User: The target is the head-to-tail stopper from Bacillota.

Target sequence: MLTNASCTLYLAEKDRYRRLTAEAVHWEDTRGANVNKTGSTAVDSTTVYIPFSSLPSTALSEKVSGRDFIIRGIVEDDPETVPIRDIVAGHEAFTVTSVKKCDYGSPWMQHWEVGAK

Starting binder: DENEDKKVMKIFKLVIEYEKNKNYGDPDKFKEVIKIIESAIEEVSSPKAYEYLQELKEELKYQFEKNQ

Structure prediction before any mutation:
Amino acid sequence: MLTNASCTLYLAEKDRYRRLTAEAVHWEDTRGANVNKTGSTAVDSTTVYIPFSSLPSTALSEKVSGRDFIIRGIVEDDPETVPIRDIVAGHEAFTVTSVKKCDYGSPWMQHWEVGAK
Amino acid sequence: DENEDKKVMKIFKLVIEYEKNKNYGDPDKFKEVIKIIESAIEEVSSPKAYEYLQELKEELKYQFEKNQ
């Protein structure tokens, strides 16, 4: 796939978070509605396509807890030393809503599809 | 260029569906996908998009031939 960004995932593991980074992904935003005079766009969601060369086929689970976050770009904050709520507040973080392993077809077409909002 | 990136990703998604439906040996589906890729190759100006679409085309030809 043609990549346009990097990303950082914060994955919930019981009472801790694990940080993963992917240097080459395709980040696809879905933008909402009209901007009004009070400023805000109504709905943001994203689909992130992550080739197995950026995160291997064993890196993620398709079982979504609703406690995982994805951020466009590389975020260096270590969840062992920075509380996850501070990381999320300091960035435009999206809550992961779906993870699909696309492990069919040609090897270089194989990837993760991460839906988030 | 974001417009070319969107165009290439649209083709990537089309090829994903082609592979998911296991159309590798179907000459009509293969010709349809290849025609779309060849049209996009003529439209893109980025060397990166051009090279990617050429590699994609060659991979699909390989898979089609392999399933004959």
């Amino acid at each position: 796939m043609l990549t346009n960004a990097s990303c950082t995932l914060y994955l919930a593991e019981k009472d801790r978070y694990r940080r993963l980074t992917a240097e080459a992904v395709h980040w696809e935003d879905t933008r909402g509605a009209n901007v009004n005079k009070t400023g805000s766009t109504a709905v943001d969601s994203t689909t992130v396509y992550i080739p197995f060369s950026s995160l291997p086929s064993t890196a993620l689970s398709e079982k979504v807890s609703g406690r995982d976050f994805i951020i466009r770009g590389i975020v260096e904050d270590d969840p062992e030393t920075v509380p996850i709520r501070d990381i999320v507040a300091g960035h435009e973080a999206f809550t992961v809503t779906s993870v699909k392993k696309c492990d069919y077809g040609s090897p270089w077409m194989q990837h993760w599809e991460v839906g988030a909002k | 260029d974001e417009n070319e990136d969107k165009k290439v990703m649209k083709i990537f998604k089309l090829v994903i569906e082609y592979e998911k439906n296991k159309n590798y040996g179907d000459p009509d589906k293969f010709k349809e996908v290849i025609k779309i890729i060849e049209s996009a190759i003529e439209e893109v100006s980025s060397p990166k998009a051009y090279e990617y679409l050429q590699e994609l085309k060659e991979e699909l030809k390989y898979q089609f031939e392999k399933n004959q």

Expert: All structures and binding outcomes here are computed predictions, with no experimental measurements behind them.

User: The first step is Glu19Thr in the binder's first helix. Glu19 hydrogen-bonds to target Ser106, including its backbone, and touches target Gly105 and Met109. What happens?

Expert: The mutation is predicted to be deleterious, so the starting design remains the reference. Thr19 touches target Tyr104 instead and loses the hydrogen bonds, probably because it is too short to reach Ser106.

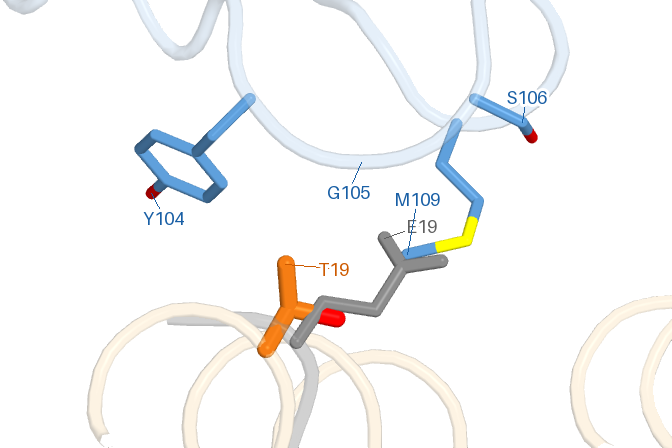
Glu19Thr, with the old side chain gray, the new one orange, and target Tyr104, Gly105, Ser106 and Met109 blue. Each close-up shows one of several predicted models, with close polar atoms joined by dashes; the text counts only contacts that most of the models share.

User: What about Tyr24Glu? This binder loop residue only grazes target Gly105 and Ser106.

Expert: Predicted binding is essentially unchanged, and the reference stays. Glu24 makes no lasting contact with the target, suggesting that the ring contributes little.

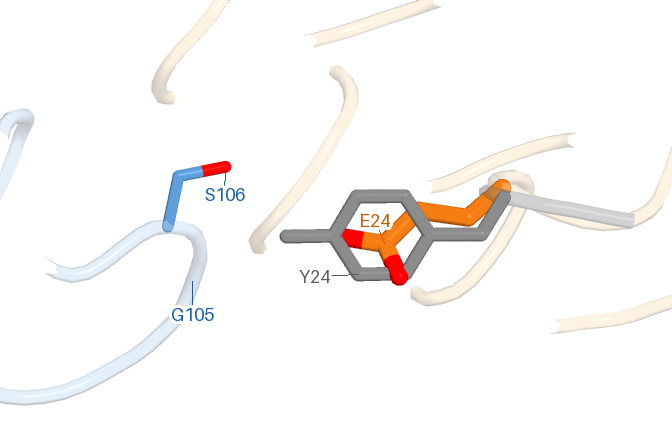
Tyr24Glu near target Gly105 and Ser106.

User: And Tyr24Phe with Glu32Arg? Binder Glu32, in the second helix, is off the interface.

Expert: The pair is predicted to be neutral and is not kept. Neither new residue engages the target, which may explain why even a charge reversal is tolerated.

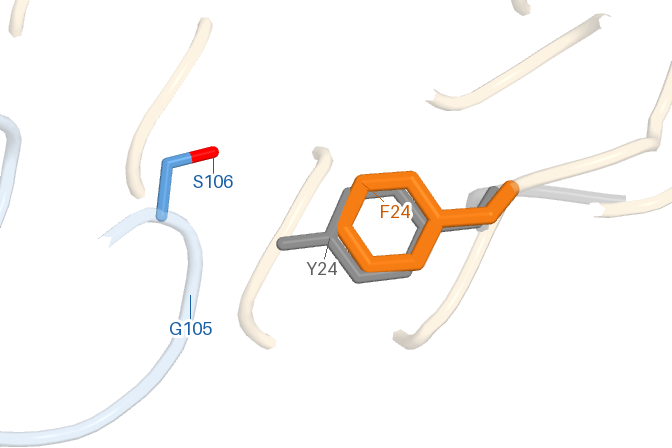
Tyr24Phe beside target Gly105 and Ser106.

User: Next come Asp5Ala and Glu59Gln. Asp5, in the first helix, brushes target Leu2, while Glu59, in the third, rests against target Trp108.

Expert: The modelled interaction is about the same, so the reference holds. Both replacements keep those contacts, and neither negative charge appears essential here.

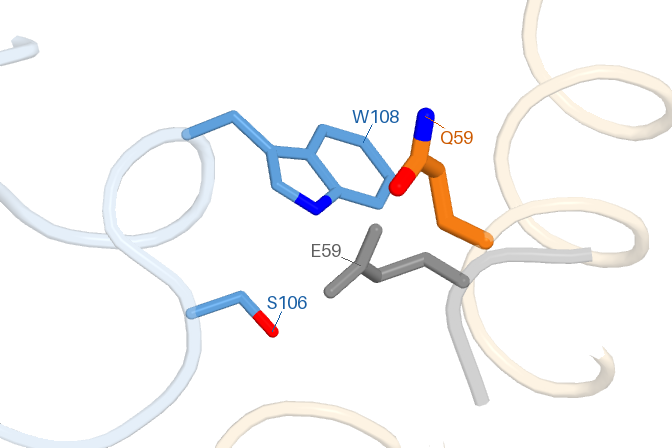
Glu59Gln with target Ser106 and Trp108.

User: How does Gln63Val fare? Gln63, late in the third helix, skims target Ser106.

Expert: It is computed to be neutral and is left out. Val63 is just as marginal a contact, so its different chemistry probably matters little.

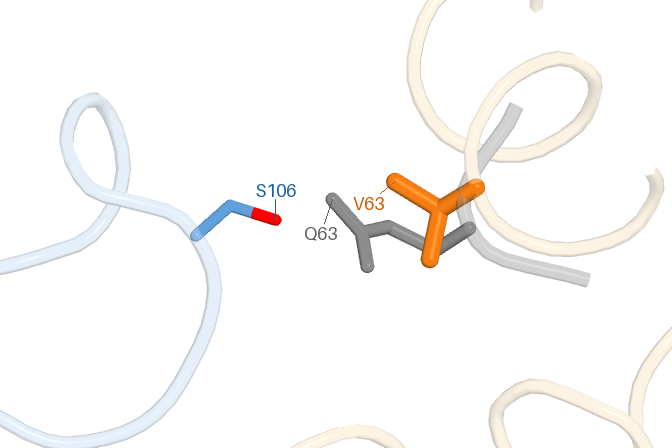
Gln63Val near target Ser106.

User: What of Lys13Tyr with Glu19Trp? Lys13, in the first helix, forms a salt bridge with target Glu28 and touches target Tyr49. Glu19 bonds to target Ser106.

Expert: This variant underperforms in silico and is dropped. Tyr13 still touches Tyr49, but trades the salt bridge for a hydrogen bond. Trp19 lies against target Tyr104, Gly105 and Met109 without bonding to Ser106. Either loss could be responsible.

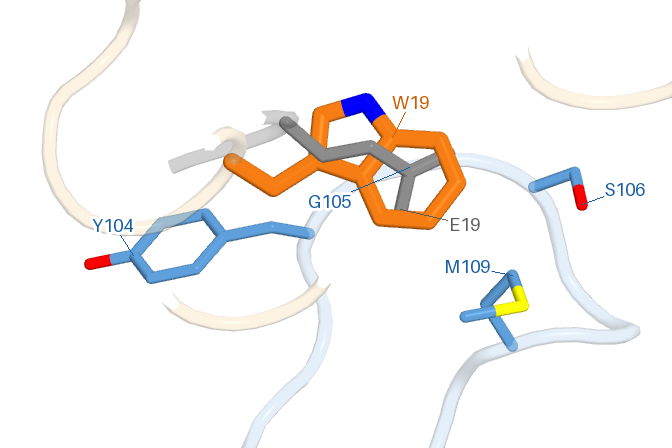
Glu19Trp with target Tyr104, Gly105, Ser106 and Met109.

User: Consider Tyr52Lys and Glu55Tyr in the third helix. Tyr52 contacts target Met1 and Trp108, and Glu55 is at the fringe of Trp108.

Expert: The modelled interaction gets weaker, so neither is kept. Lys52 touches target Leu2, while Tyr55 meets Met1, Leu2 and Trp108 and hydrogen-bonds to the Met1 backbone. The binder shifts, however, separating its Val8, Met9 and Phe12 from target Leu2, Tyr49 and His111, respectively. That rearrangement may outweigh the new contacts.

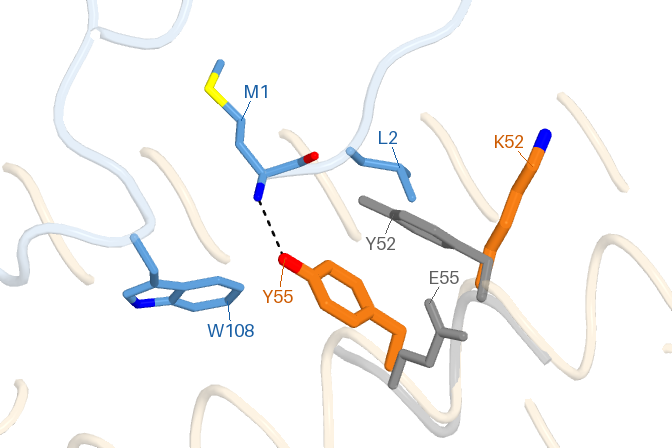
Tyr52Lys and Glu55Tyr, with the old binder laid onto the new pose, beside target Met1, Leu2 and Trp108.

User: What does Glu19Lys do, reversing the charge of the residue that bonds to target Ser106?

Expert: Predicted binding is reduced, and Glu19 stays. Lys19 retains only the contact with target Gly105. Lysine's amine donates hydrogen bonds, whereas this loop seems to call for an acceptor.

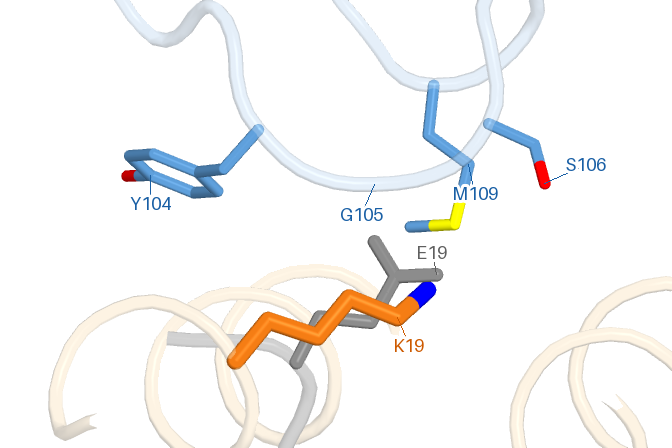
Glu19Lys with target Tyr104, Gly105, Ser106 and Met109.

User: Now Asp5Glu with Gln63Val. The old residues lightly touch target Leu2 and Ser106, respectively.

Expert: The pair is predicted to be beneficial, and both mutations enter the reference. Glu5 settles against Leu2 and hydrogen-bonds to target Asn4, while Val63 remains peripheral. Since Gln63Val alone is neutral in the predictions, the gain probably comes from glutamate's longer reach.

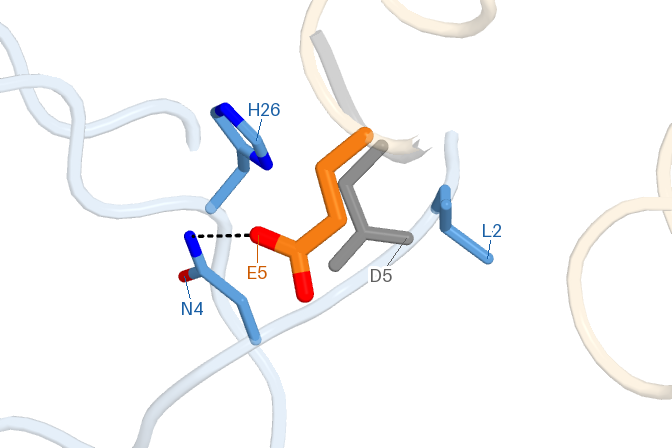
Asp5Glu with target Leu2, Asn4 and His26.

User: What about Ile16Tyr? Ile16, in the first helix, sits against target Tyr104 and His111.

Expert: The modelled interaction gets much stronger, making this the new reference. Tyr16 keeps both contacts, adds target Cys102 and Met109, and hydrogen-bonds to the backbone of target Asp103 and Tyr104. The ring probably fills the site better while placing its hydroxyl within reach of the loop. The predicted gain comes despite binder Lys13 losing its salt bridge to target Glu28.

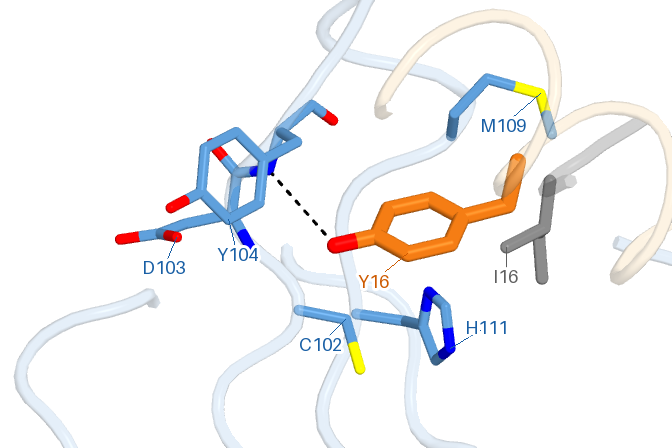
Ile16Tyr among target Cys102, Asp103, Tyr104, Met109 and His111.

User: And Glu55Lys? In this reference, Glu55 has no persistent contact with the target.

Expert: Predicted binding hardly moves, and the reference is retained. Lys55 also stays clear of the target, so its charge likely matters little.

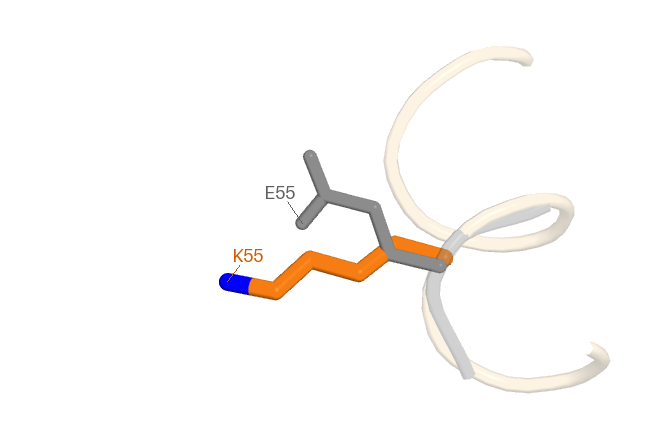
Glu55Lys, with no target residue close enough to draw.

User: The next step combines Phe12Leu and Glu19Ile. Phe12, in the first helix, contacts target Met1, Met109 and His111. Glu19 touches target Gly105 and bonds to Ser106.

Expert: The combination is computed to be highly unfavorable and is discarded. The smaller Leu12 loses Met1, and Ile19 touches Gly105 and Met109 but has no polar group to offer Ser106. Both changes could contribute.

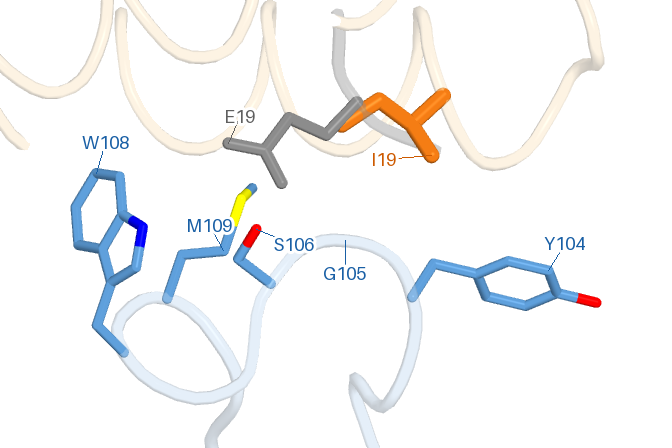
Glu19Ile with target Tyr104, Gly105, Ser106, Trp108 and Met109.

User: How about Val8Leu with Tyr16Phe? Val8, in the first helix, touches target Leu2, and Tyr16 bonds to the backbone of target Asp103 and Tyr104.

Expert: This design underperforms by a wide margin in silico and is set aside. Leu8 still touches Leu2, and Phe16 keeps the ring's contacts but loses the backbone hydrogen bonds. The missing hydroxyl is a plausible cause, though the extra bulk of Leu8 cannot be excluded.

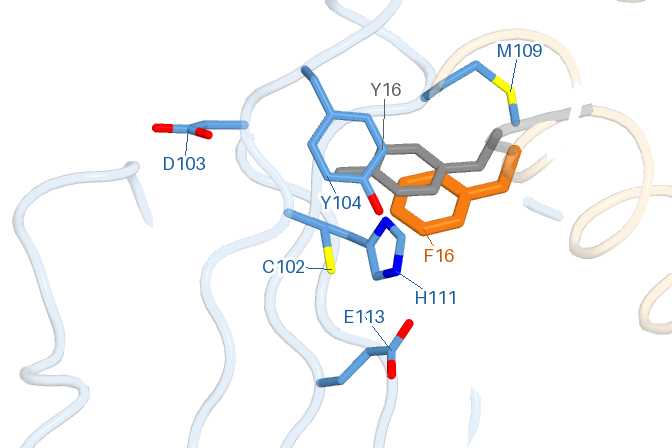
Tyr16Phe with target Cys102, Asp103, Tyr104, Met109, His111 and Glu113.

User: What follows from Glu19Asp with Lys48Ile? Glu19 bonds to target Ser106. Lys48, in the third helix, lies along target Leu2 and hydrogen-bonds to the backbone of target Thr3.

Expert: Predicted binding is sharply reduced, so the reference stands. Asp19 preserves the Ser106 bonds, whereas Ile48 loses the Thr3 bond and scarcely reaches Leu2. That points toward position 48, but the shorter acid may also be costly: binder Glu59 loses a hydrogen bond to target Trp108 in this variant.

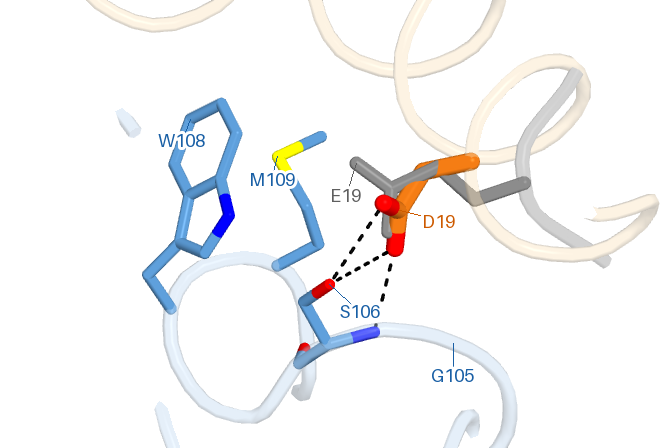
Glu19Asp with target Gly105, Ser106, Trp108 and Met109.

User: And Asn67His? Asn67 ends the third helix, away from the target.

Expert: It is predicted to be neutral and is not carried forward. His67 likewise finds no partner on the target.

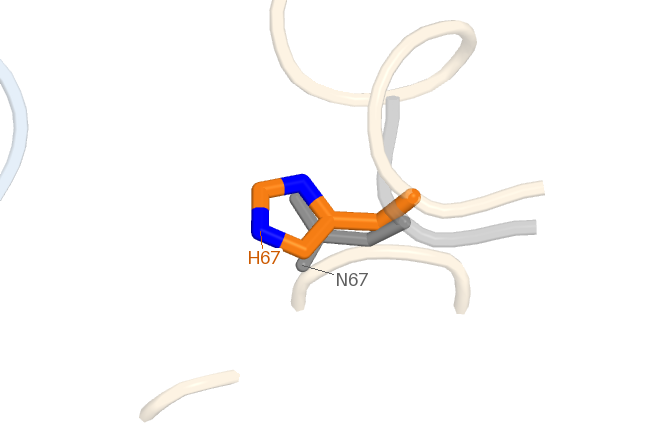
Asn67His, with no target residue near enough to show.

User: What about Glu5Asn with Glu19Ile? These glutamates hydrogen-bond to target Asn4 and Ser106, respectively.

Expert: The modelled interaction gets far weaker, and both glutamates stay. Asn5 touches target Leu2, and Ile19 touches target Gly105 and Met109, but the bonds to Asn4 and Ser106 vanish. Nonpolar contact apparently fails to replace them, although each mutation's share is unknown.

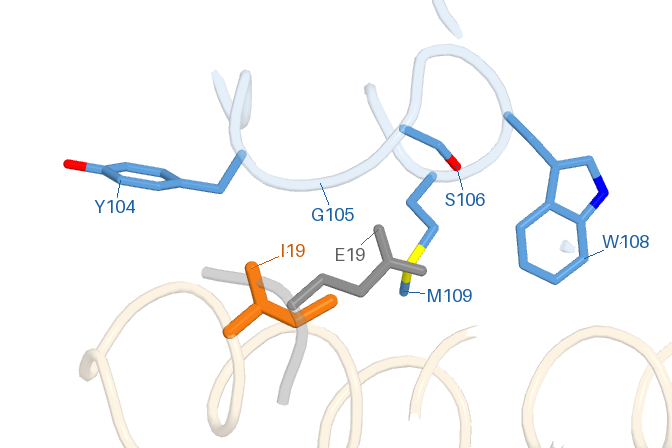
Glu19Ile beside target Tyr104, Gly105, Ser106, Trp108 and Met109.

User: Take Tyr52Arg and Leu56Asp in the third helix. Tyr52 now contacts target Met1 and Leu2, while Leu56 just brushes target Met109.

Expert: The pair outperforms the reference in silico and replaces it. Arg52 keeps both contacts, and Asp56 sits off the interface. Elsewhere, binder Lys13 exchanges a hydrogen bond to target Tyr49 for one to target His111 and a salt bridge with target Glu113. That may help, but contacts at the mutated positions do not explain the gain, and neither mutation can be credited alone.

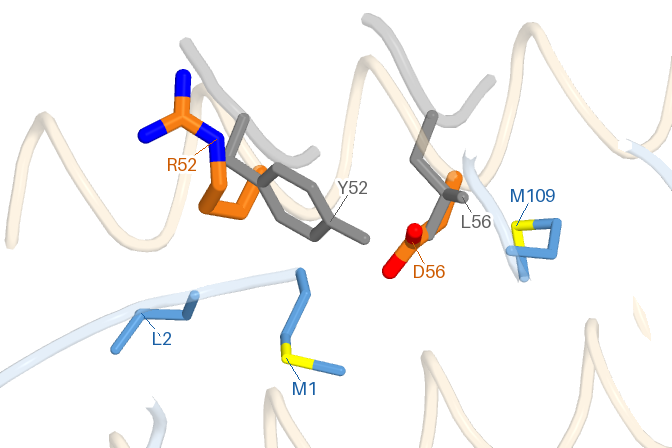
Tyr52Arg and Leu56Asp with target Met1, Leu2 and Met109.

User: Which design is best overall?

Expert: The one carrying Asp5Glu, Ile16Tyr, Tyr52Arg, Leu56Asp and Gln63Val. It is predicted to bind far better than the starting design, with a confidently modelled interface.

Final binder: DENEEKKVMKIFKLVYEYEKNKNYGDPDKFKEVIKIIESAIEEVSSPKAYERLQEDKEELKYVFEKNQ

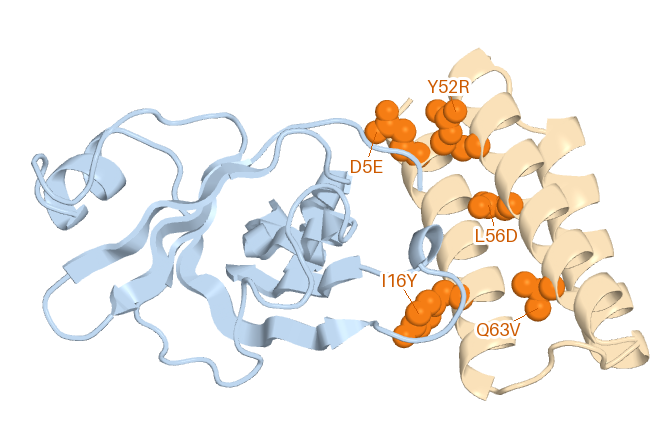
The final complex, with the target pale blue, the binder pale orange and side chains that differ from the start as orange spheres.

User: What does this target want from a binder?

Expert: The predictions favor a first helix that combines nonpolar contact with well-placed hydrogen bonds. Binder position 16 suits tyrosine, with its ring against target Cys102, Tyr104, Met109 and His111 and its hydroxyl available to the loop backbone. Position 19 favors glutamate for target Ser106, and position 5 favors glutamate long enough to reach target Asn4.

The binder's Val8, Met9, Phe12 and Val15 supply the hydrophobic face, covering target Met1, Leu2, His26, Tyr49 and Met109, while its Lys13 pairs with a target glutamate. From the third helix, the long side chains of Lys48 and Arg52 meet the target's N-terminus, and Glu59 meets target Trp108.

The predictions argue against replacing binder Glu19 and, less certainly because those mutations come in pairs, against shrinking Phe12, removing the Tyr16 hydroxyl, making Lys48 hydrophobic or combining Lys52 with Tyr55. The changes tried at binder positions 24, 32, 63 and 67 make little computed difference.